# A nanobody against the KH-like domain of the GTPase Der

The target, the KH-like domain of Der from Citrifermentans bemidjiense: KRVTTGELNRVFTQAVDENHAPLSAGRRVKFYFATQVAVKPPSFVVFTNCPEGIHFSYERYIMNRFREAFGFNGTPLKLIFRGRD

The starting binder, a nanobody: EVQLAESGGGLVEPGGSLRLSCAASGRTLGIIRMGWGRQAPGKQRELVATINIGGRTKYVDSVKGRFTISRDNAKNTVYLQMNSLKPEDTAVYYCNAKRITADLRESYSWGQGTQVTVSS

Computed backbone of the complex, before any changes:
Amino acid sequence: KRVTTGELNRVFTQAVDENHAPLSAGRRVKFYFATQVAVKPPSFVVFTNCPEGIHFSYERYIMNRFREAFGFNGTPLKLIFRGRD
Amino acid sequence: EVQLAESGGGLVEPGGSLRLSCAASGRTLGIIRMGWGRQAPGKQRELVATINIGGRTKYVDSVKGRFTISRDNAKNTVYLQMNSLKPEDTAVYYCNAKRITADLRESYSWGQGTQVTVSS
């Protein structure tokens, strides 16, 4: 299943606003945008200032928000965090 | 493969305006940036304007204030509004797209180009 970039980013932004990411080594984690890069399995790249500082529990939180919003319940998802170009 | 289709080129007098369009089709998943490059005779191709999926734009100095790039978020289409055209803007203008894959590899695609000629 392919999700539009607009809907993906609306859901992503809402999820972050409702539950902010924990600090990473004292730094505020910023998220810039997300894009879908694959459909089998649904895979998403999230651009951030701290790609290696995202807590596993926070990654799971975002994945569950995507599952709920886009109907991926019971589906393996892939989240990939990357620094900004 | 992503296919890029440019339109809107032509002949215009100095000081005039043109609007270029580029539509992406085919393998559009993972496009994170679209833009325009240009190549004048005897010169290397240069990127002149880009826009990413977050809306951030970049321009080379020679076109700042005259060219505006925009994107239709509902479609994989990018536009270049070119105002105050000068003879030195004469070139073939190519649409460009940057894709990222799930293993974070980046690739670039170019269209076939549209001629813009600014007659002196």

The site centred on the target's β-strands, which offered the hydrophobic side chains of F33, V37, V45, F47 and I80 and an exposed backbone at Q36. Around these lay the target's charged R2, R82, R84 and D85. All three of the binder's CDR loops reached this surface. Residues are numbered sequentially along each chain, without an antibody numbering scheme.

All structures and binding effects described here were computed, not measured in a laboratory. Each mutant was built on the running best, initially the starting binder, and compared with it.

## 1. G54→D

The binder's G54, in CDR2, only grazed target F33. With G54→D, the mutant was predicted to bind about as tightly as the running best, and it was not kept. The aspartate rested against F33 and formed a salt bridge with target R84. The cost of stripping water from the charges may have cancelled that gain.

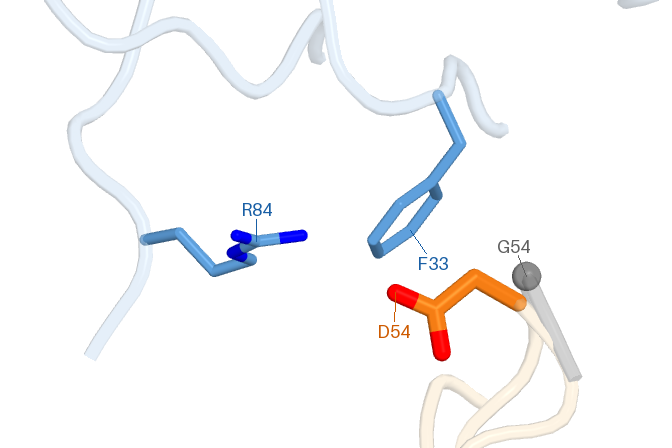
G54→D beside target F33 and R84, with the old side chain in gray, the new one in orange and target residues in blue. Each close-up shows one of several predicted models, with close polar atoms joined by dashes; the text goes by what most predictions agree on, which may be fewer bonds.

## 2. G30→S

In the binder's CDR1, G30 made a backbone-to-backbone hydrogen bond with target Q36. G30→S greatly weakened predicted binding and was discarded. The mutant could not be placed reliably on the target. Glycine allows close approach and unusual backbone angles, so even a small side chain may have disrupted the pairing.

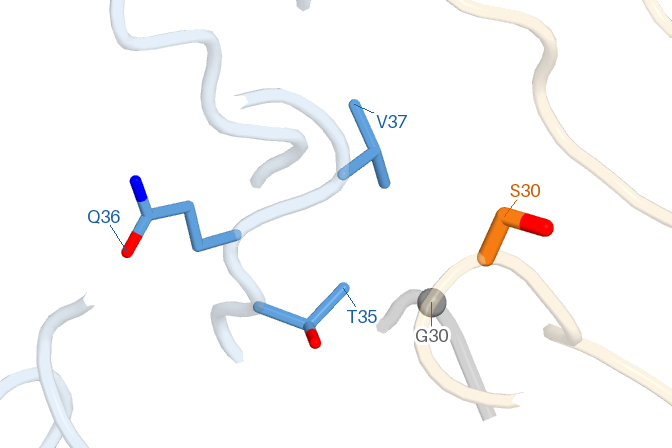
G30→S near target T35, Q36 and V37.

## 3. N52→F

The binder's N52, in CDR2, lay at the fringe of target F33. For N52→F, predicted affinity was compromised, and asparagine stayed. No dependable binding geometry emerged. Two aromatic rings can stack favorably, but this position may have lacked room for a second ring.

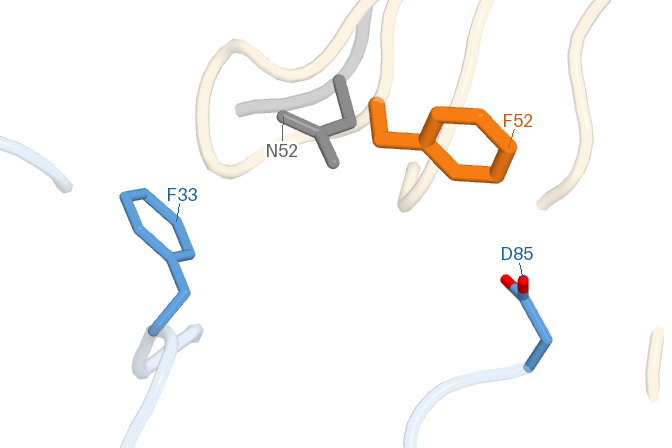
N52→F with target F33 and D85.

## 4. I100→F

The binder's I100, in CDR3, leaned against target R82. The I100→F mutant was predicted to be a looser binder than the running best and was set aside. Its position on the target was uncertain. Since both residues are hydrophobic, the likelier problem was shape, with a broad, rigid ring replacing a compact branched chain.

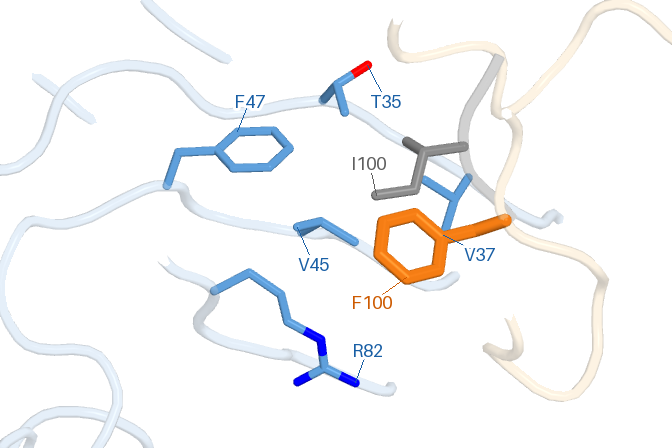
I100→F among target V37, V45, F47 and R82.

## 5. A102→E

In the binder's CDR3, A102 made only glancing contact with target V37, A38, S43 and I80. A102→E improved predicted binding, and the mutant became the running best.

The glutamate lay against target A38, with no salt bridge to explain the gain, but its neighbours rearranged. Binder I100 moved from target R82 to V37, while binder L104 left target V45 and gained a backbone hydrogen bond to R82. The benefit may have come from this reseating of the loop.

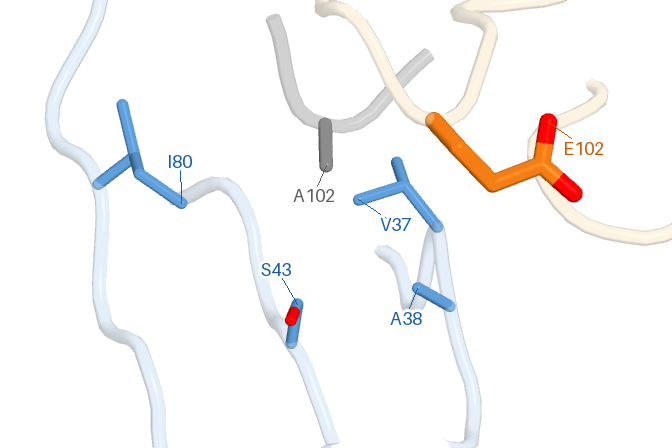
A102→E near target V37, A38, S43 and I80.

## 6. L29→Y

The binder's L29, in CDR1, nestled among target R2, Q36, V37 and A38. Computed affinity for L29→Y was severely compromised, and leucine was retained. The model found no convincing placement for the mutant. Tyrosine was probably too large for this niche, and crowding here could also have disturbed the adjacent backbone bond from binder G30.

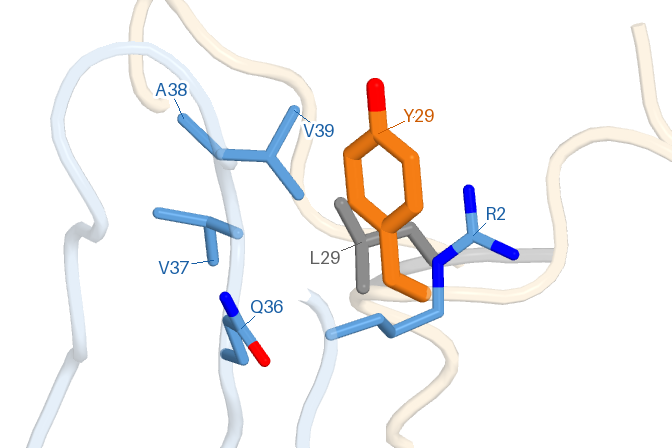
L29→Y among target R2, Q36, V37, A38 and V39.

## 7. T101→R

The binder's T101, in CDR3, just brushed target V37. The T101→R mutant was expected to bind about as well as the running best, which stayed in place. Arginine made the same marginal contact. Tolerance of so large a change in size and charge suggested that the side chain faced mostly into solvent.

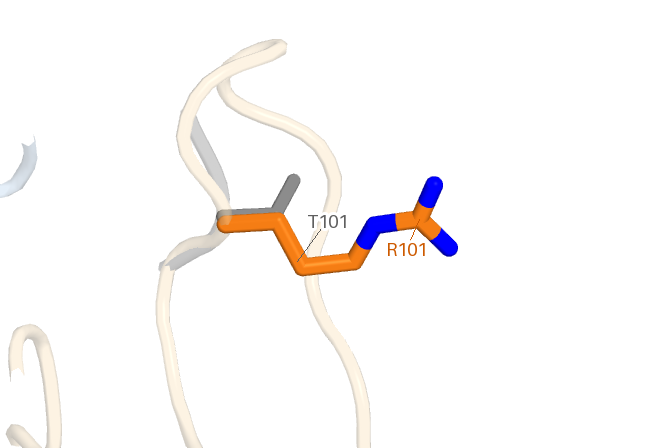
T101→R, with no target residue close enough to be drawn.

## 8. E102→I

The binder's E102 rested on target A38. E102→I weakened predicted binding, so glutamate remained. Isoleucine contacted target V37, S43 and I80, but the earlier loop rearrangement was reversed. Binder I100 returned from target V37 to R82, and binder L104 lay against V45 and R82 without its backbone hydrogen bond. The seating of CDR3 apparently mattered more than added hydrophobic contact at position 102.

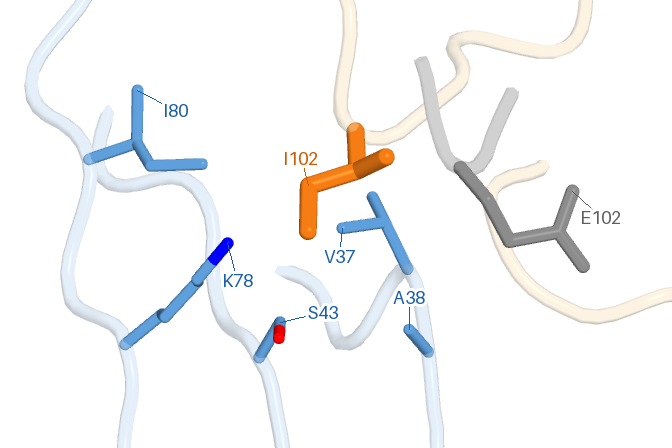
E102→I near target V37, A38, S43 and I80.

## 9. N52→D

The binder's N52 still made only faint contact with target F33. Predicted affinity improved with N52→D, which was carried forward as the running best.

Aspartate settled against F33 and formed a salt bridge with target R84, and binder R56 now also lay against R84. With almost the same shape as asparagine, aspartate added charge without bulk. That charge may also have eased the repulsion between the two arginines.

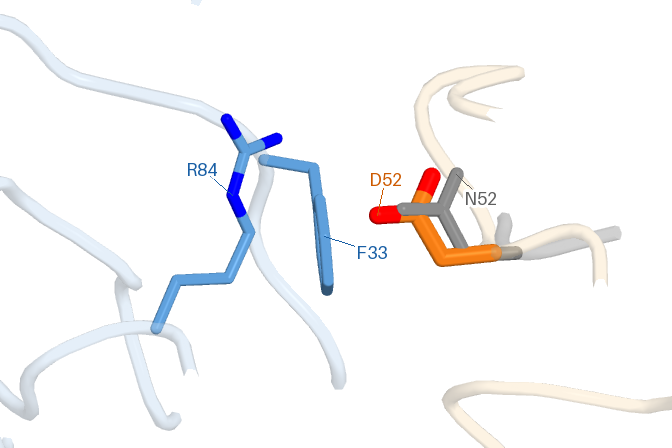
N52→D beside target F33 and R84.

## 10. T28→L + G30→Y

In the binder's CDR1, T28 was hydrogen-bonded to target R2, and G30 to the backbone of target Q36. With T28→L + G30→Y, the mutant was predicted to be a far looser binder than the running best and was dropped. It had no trustworthy bound arrangement. Losing the glycine could have been enough, given the serine result, but the effect of removing the threonine hydroxyl was not isolated.

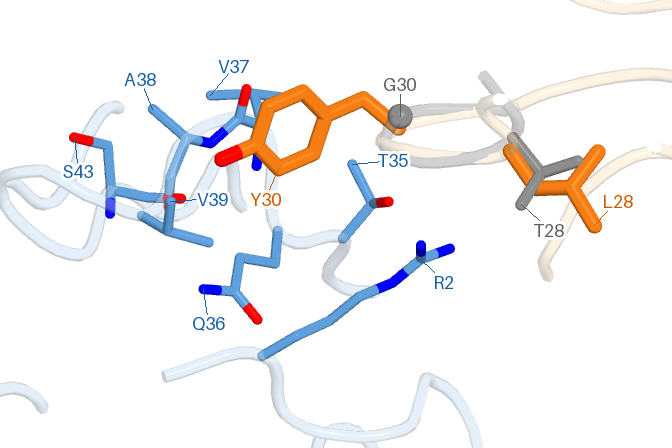
T28→L + G30→Y, laid onto the earlier design's pose, near target R2, Q36, V37 and A38.

## 11. I100→R

The binder's I100 now sat against target V37 and F47. I100→R sharply weakened predicted binding and was not adopted. How the mutant would dock was unresolved. Arginine would have brought a long, charged chain into a hydrophobic patch near the like-charged target R82. Together with the phenylalanine result, this suggested a need for a compact nonpolar residue.

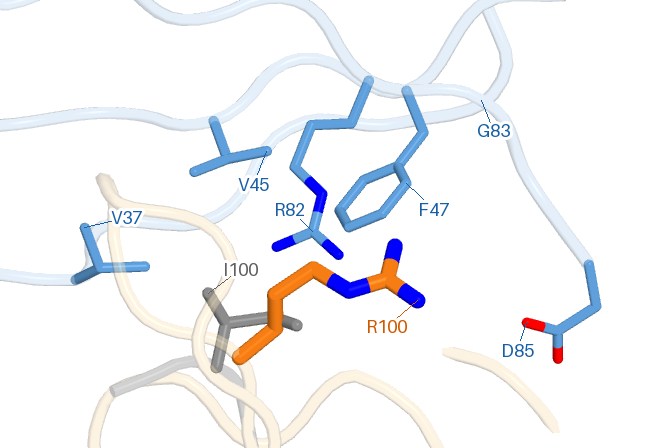
I100→R, laid onto the earlier design's pose, among target V37, V45, F47 and R82.

## 12. D52→I

The binder's D52 touched target F33 and paired with target R84. For D52→I, modelled affinity was compromised, and aspartate stayed. Isoleucine only skimmed those residues, and binder R56 lost its close contact with R84. A hydrophobic side chain evidently could not stand in for the charge pair, even beside an aromatic ring.

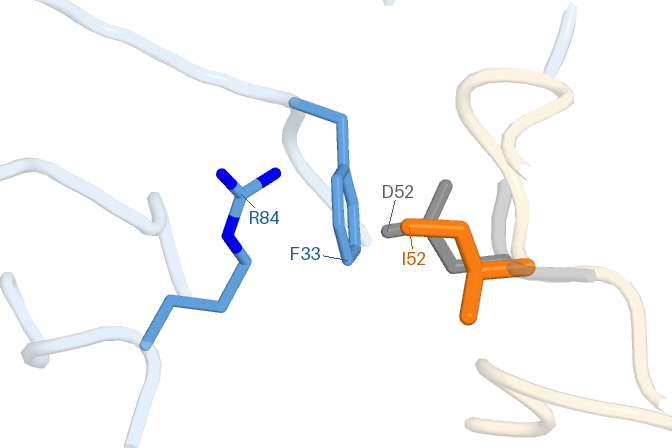
D52→I beside target F33 and R84.

## 13. I53→V + G54→L

In the binder's CDR2, I53 lay against target T5 and F33, while G54 grazed F33. The I53→V + G54→L mutant was predicted to bind more loosely than the running best and was discarded.

Valine kept the isoleucine's partners, and leucine reached target N9 and F33. However, binder D52 lost both its F33 contact and its salt bridge to target R84, and binder R56 drew away from R84. Bulk at position 54 may have displaced the loop, although the two mutations could not be separated.

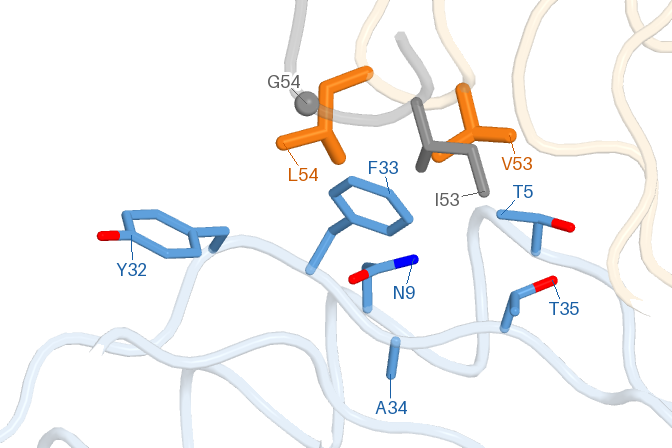
I53→V + G54→L near target T5, N9, F33 and T35.

## 14. G54→D

The binder's G54, still at the edge of target F33, now had D52 as a near neighbour. In this setting G54→D had no appreciable effect on predicted binding, and glycine was retained. The new aspartate again touched F33 and paired with target R84, but D52 lost its own F33 contact. The two aspartates seemed to compete for the same partners.

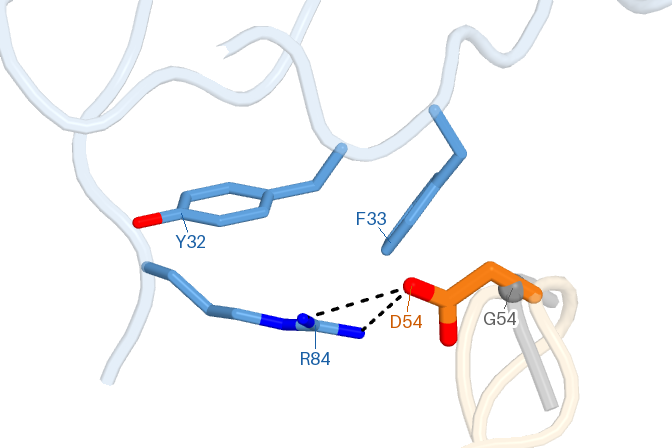
G54→D near target Y32, F33 and R84.

## 15. G54→M + L104→V

The binder's G54 brushed target F33, while its L104, in CDR3, lay against target I80 and made a backbone hydrogen bond to target R82. Predicted affinity for G54→M + L104→V was compromised, and neither mutation was kept.

Methionine took up contact with F33 as binder D52 lost it, and binder R56 slipped off target R84. Valine touched target V45 and I80 but lacked the hydrogen bond. Either loop's losses could have accounted for the result.

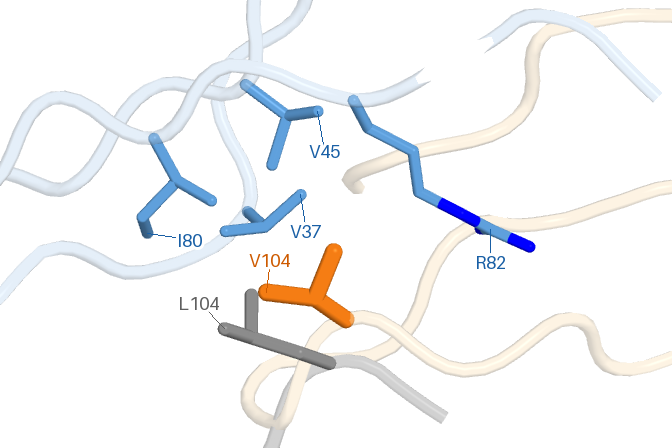
L104→V among target V37, V45, I80 and R82.

## 16. I53→L + L104→F

The binder's I53 contacted target T5 and F33, and its L104 contacted target I80 and was hydrogen-bonded through the backbone to R82. With I53→L + L104→F, the mutant was predicted to be a tighter binder and became the running best.

Leucine kept F33 but left T5. Phenylalanine preserved the hydrogen bond and spread across target V37, S43, V45, K78 and I80. Meanwhile, binder I100 lost target F47, and binder E106 lost its salt bridge to R82. Fuller coverage of this largely hydrophobic surface plausibly outweighed those losses, but neither mutation was tested alone.

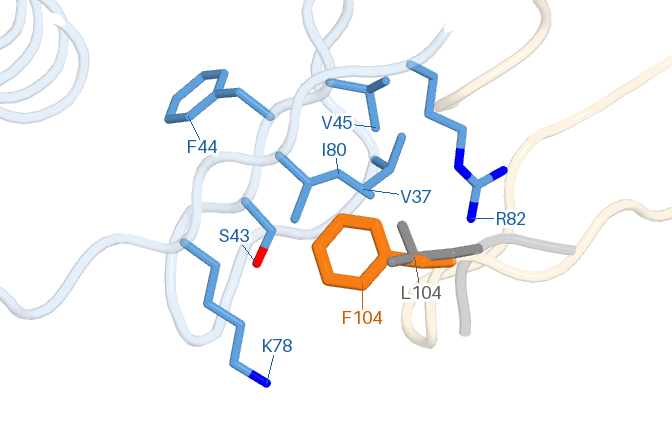
L104→F among target V37, S43, V45, K78, I80 and R82.

## 17. L29→G

The binder's L29 still occupied the niche formed by target R2, Q36, V37 and A38. L29→G weakened predicted binding, and leucine stayed. Glycine retained only faint contact with R2 and Q36, presumably leaving the niche empty. With tyrosine also disfavored, a medium-sized hydrophobic side chain appeared to fit best.

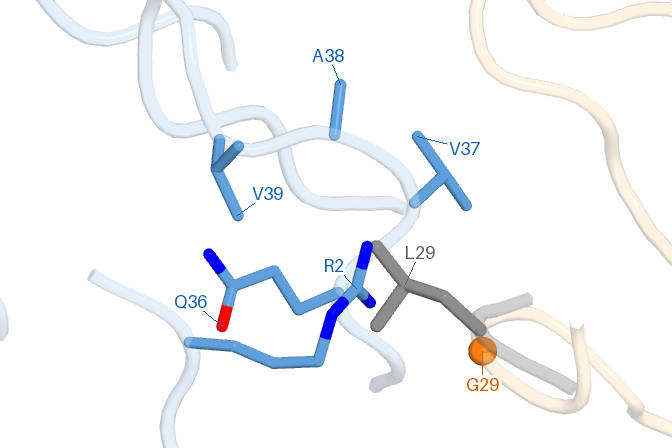
L29→G near target R2, Q36, V37 and A38.

## 18. R56→S + K58→E

In the binder's CDR2, R56 and K58 both formed salt bridges with target D85, and R56 also lay against target R84 despite their like charges. Computed affinity for R56→S + K58→E was severely compromised, and the mutant was rejected. No reliable complex was obtained. The pair removed both positive partners of D85 and put a negative charge near it, a likely cause, though each mutation's share was unknown.

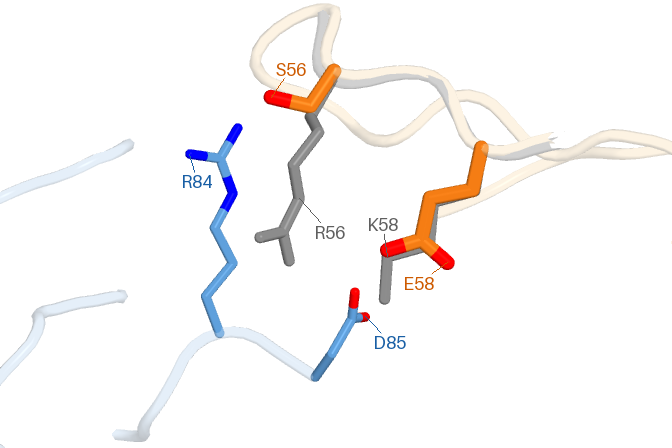
R56→S + K58→E, laid onto the earlier design's pose, beside target R84 and D85.

## 19. D52→S

The binder's D52 rested against target F33 and was salt-bridged to target R84. The D52→S mutant was predicted to be a far looser binder than the running best and was not kept.

Serine held no lasting contact with the target, and binder R56 came away from R84. Binder E106 regained its salt bridge to target R82, evidently without making up the loss. Serine is small and polar, but it probably lacked both the reach and the charge needed here.

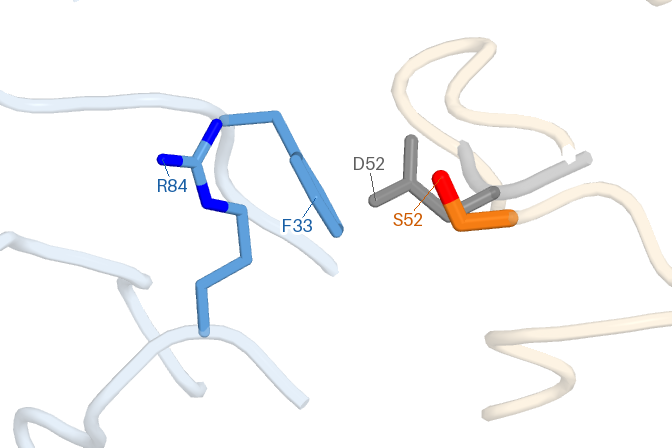
D52→S near target F33 and R84.

## What the target wanted

The best design overall was mutant 16, carrying N52→D + I53→L + A102→E + L104→F: EVQLAESGGGLVEPGGSLRLSCAASGRTLGIIRMGWGRQAPGKQRELVATIDLGGRTKYVDSVKGRFTISRDNAKNTVYLQMNSLKPEDTAVYYCNAKRITEDFRESYSWGQGTQVTVSS

It was predicted to bind far better than the starting nanobody, although its modelled interface was only moderately certain.

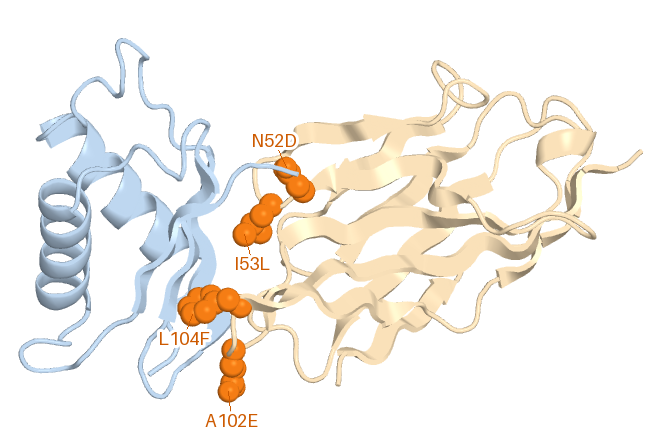
The whole final complex, with the target in pale blue, the binder in pale orange and the side chains that differ from the start as orange spheres.

In the binder's CDR1, the predictions favored leucine at 29 to fill the niche by target R2 and A38, and glycine at 30 to pair with the backbone of target Q36. Binder I32 touched target T35 and F47 but was never varied.

In CDR2, they favored aspartate at 52 against target F33 and R84, an aliphatic residue at 53 against F33, and positive charges at 56 and 58 facing target D85. Binder position 54 could remain glycine, since aspartate there added nothing.

In CDR3, they favored compact, hydrophobic isoleucine at 100 against target V37, and glutamate at 102, which accompanied a backbone hydrogen bond from binder 104 to target R82. Phenylalanine at 104 suited the surface around target V45 and I80, though its gain came jointly with leucine at 53. Binder position 101 tolerated a large change.

The predictions argued against replacing binder G30, enlarging or emptying position 29, putting a ring or a positive charge at 100, making 102 isoleucine, or giving up the charge at 52 or the pair of charges at 56 and 58. Bulky hydrophobic residues at 54 were also suspect, though seen only in double mutants. New contacts did not raise predicted affinity when they came at the expense of the salt bridge from binder 52 or the backbone bond from binder 104.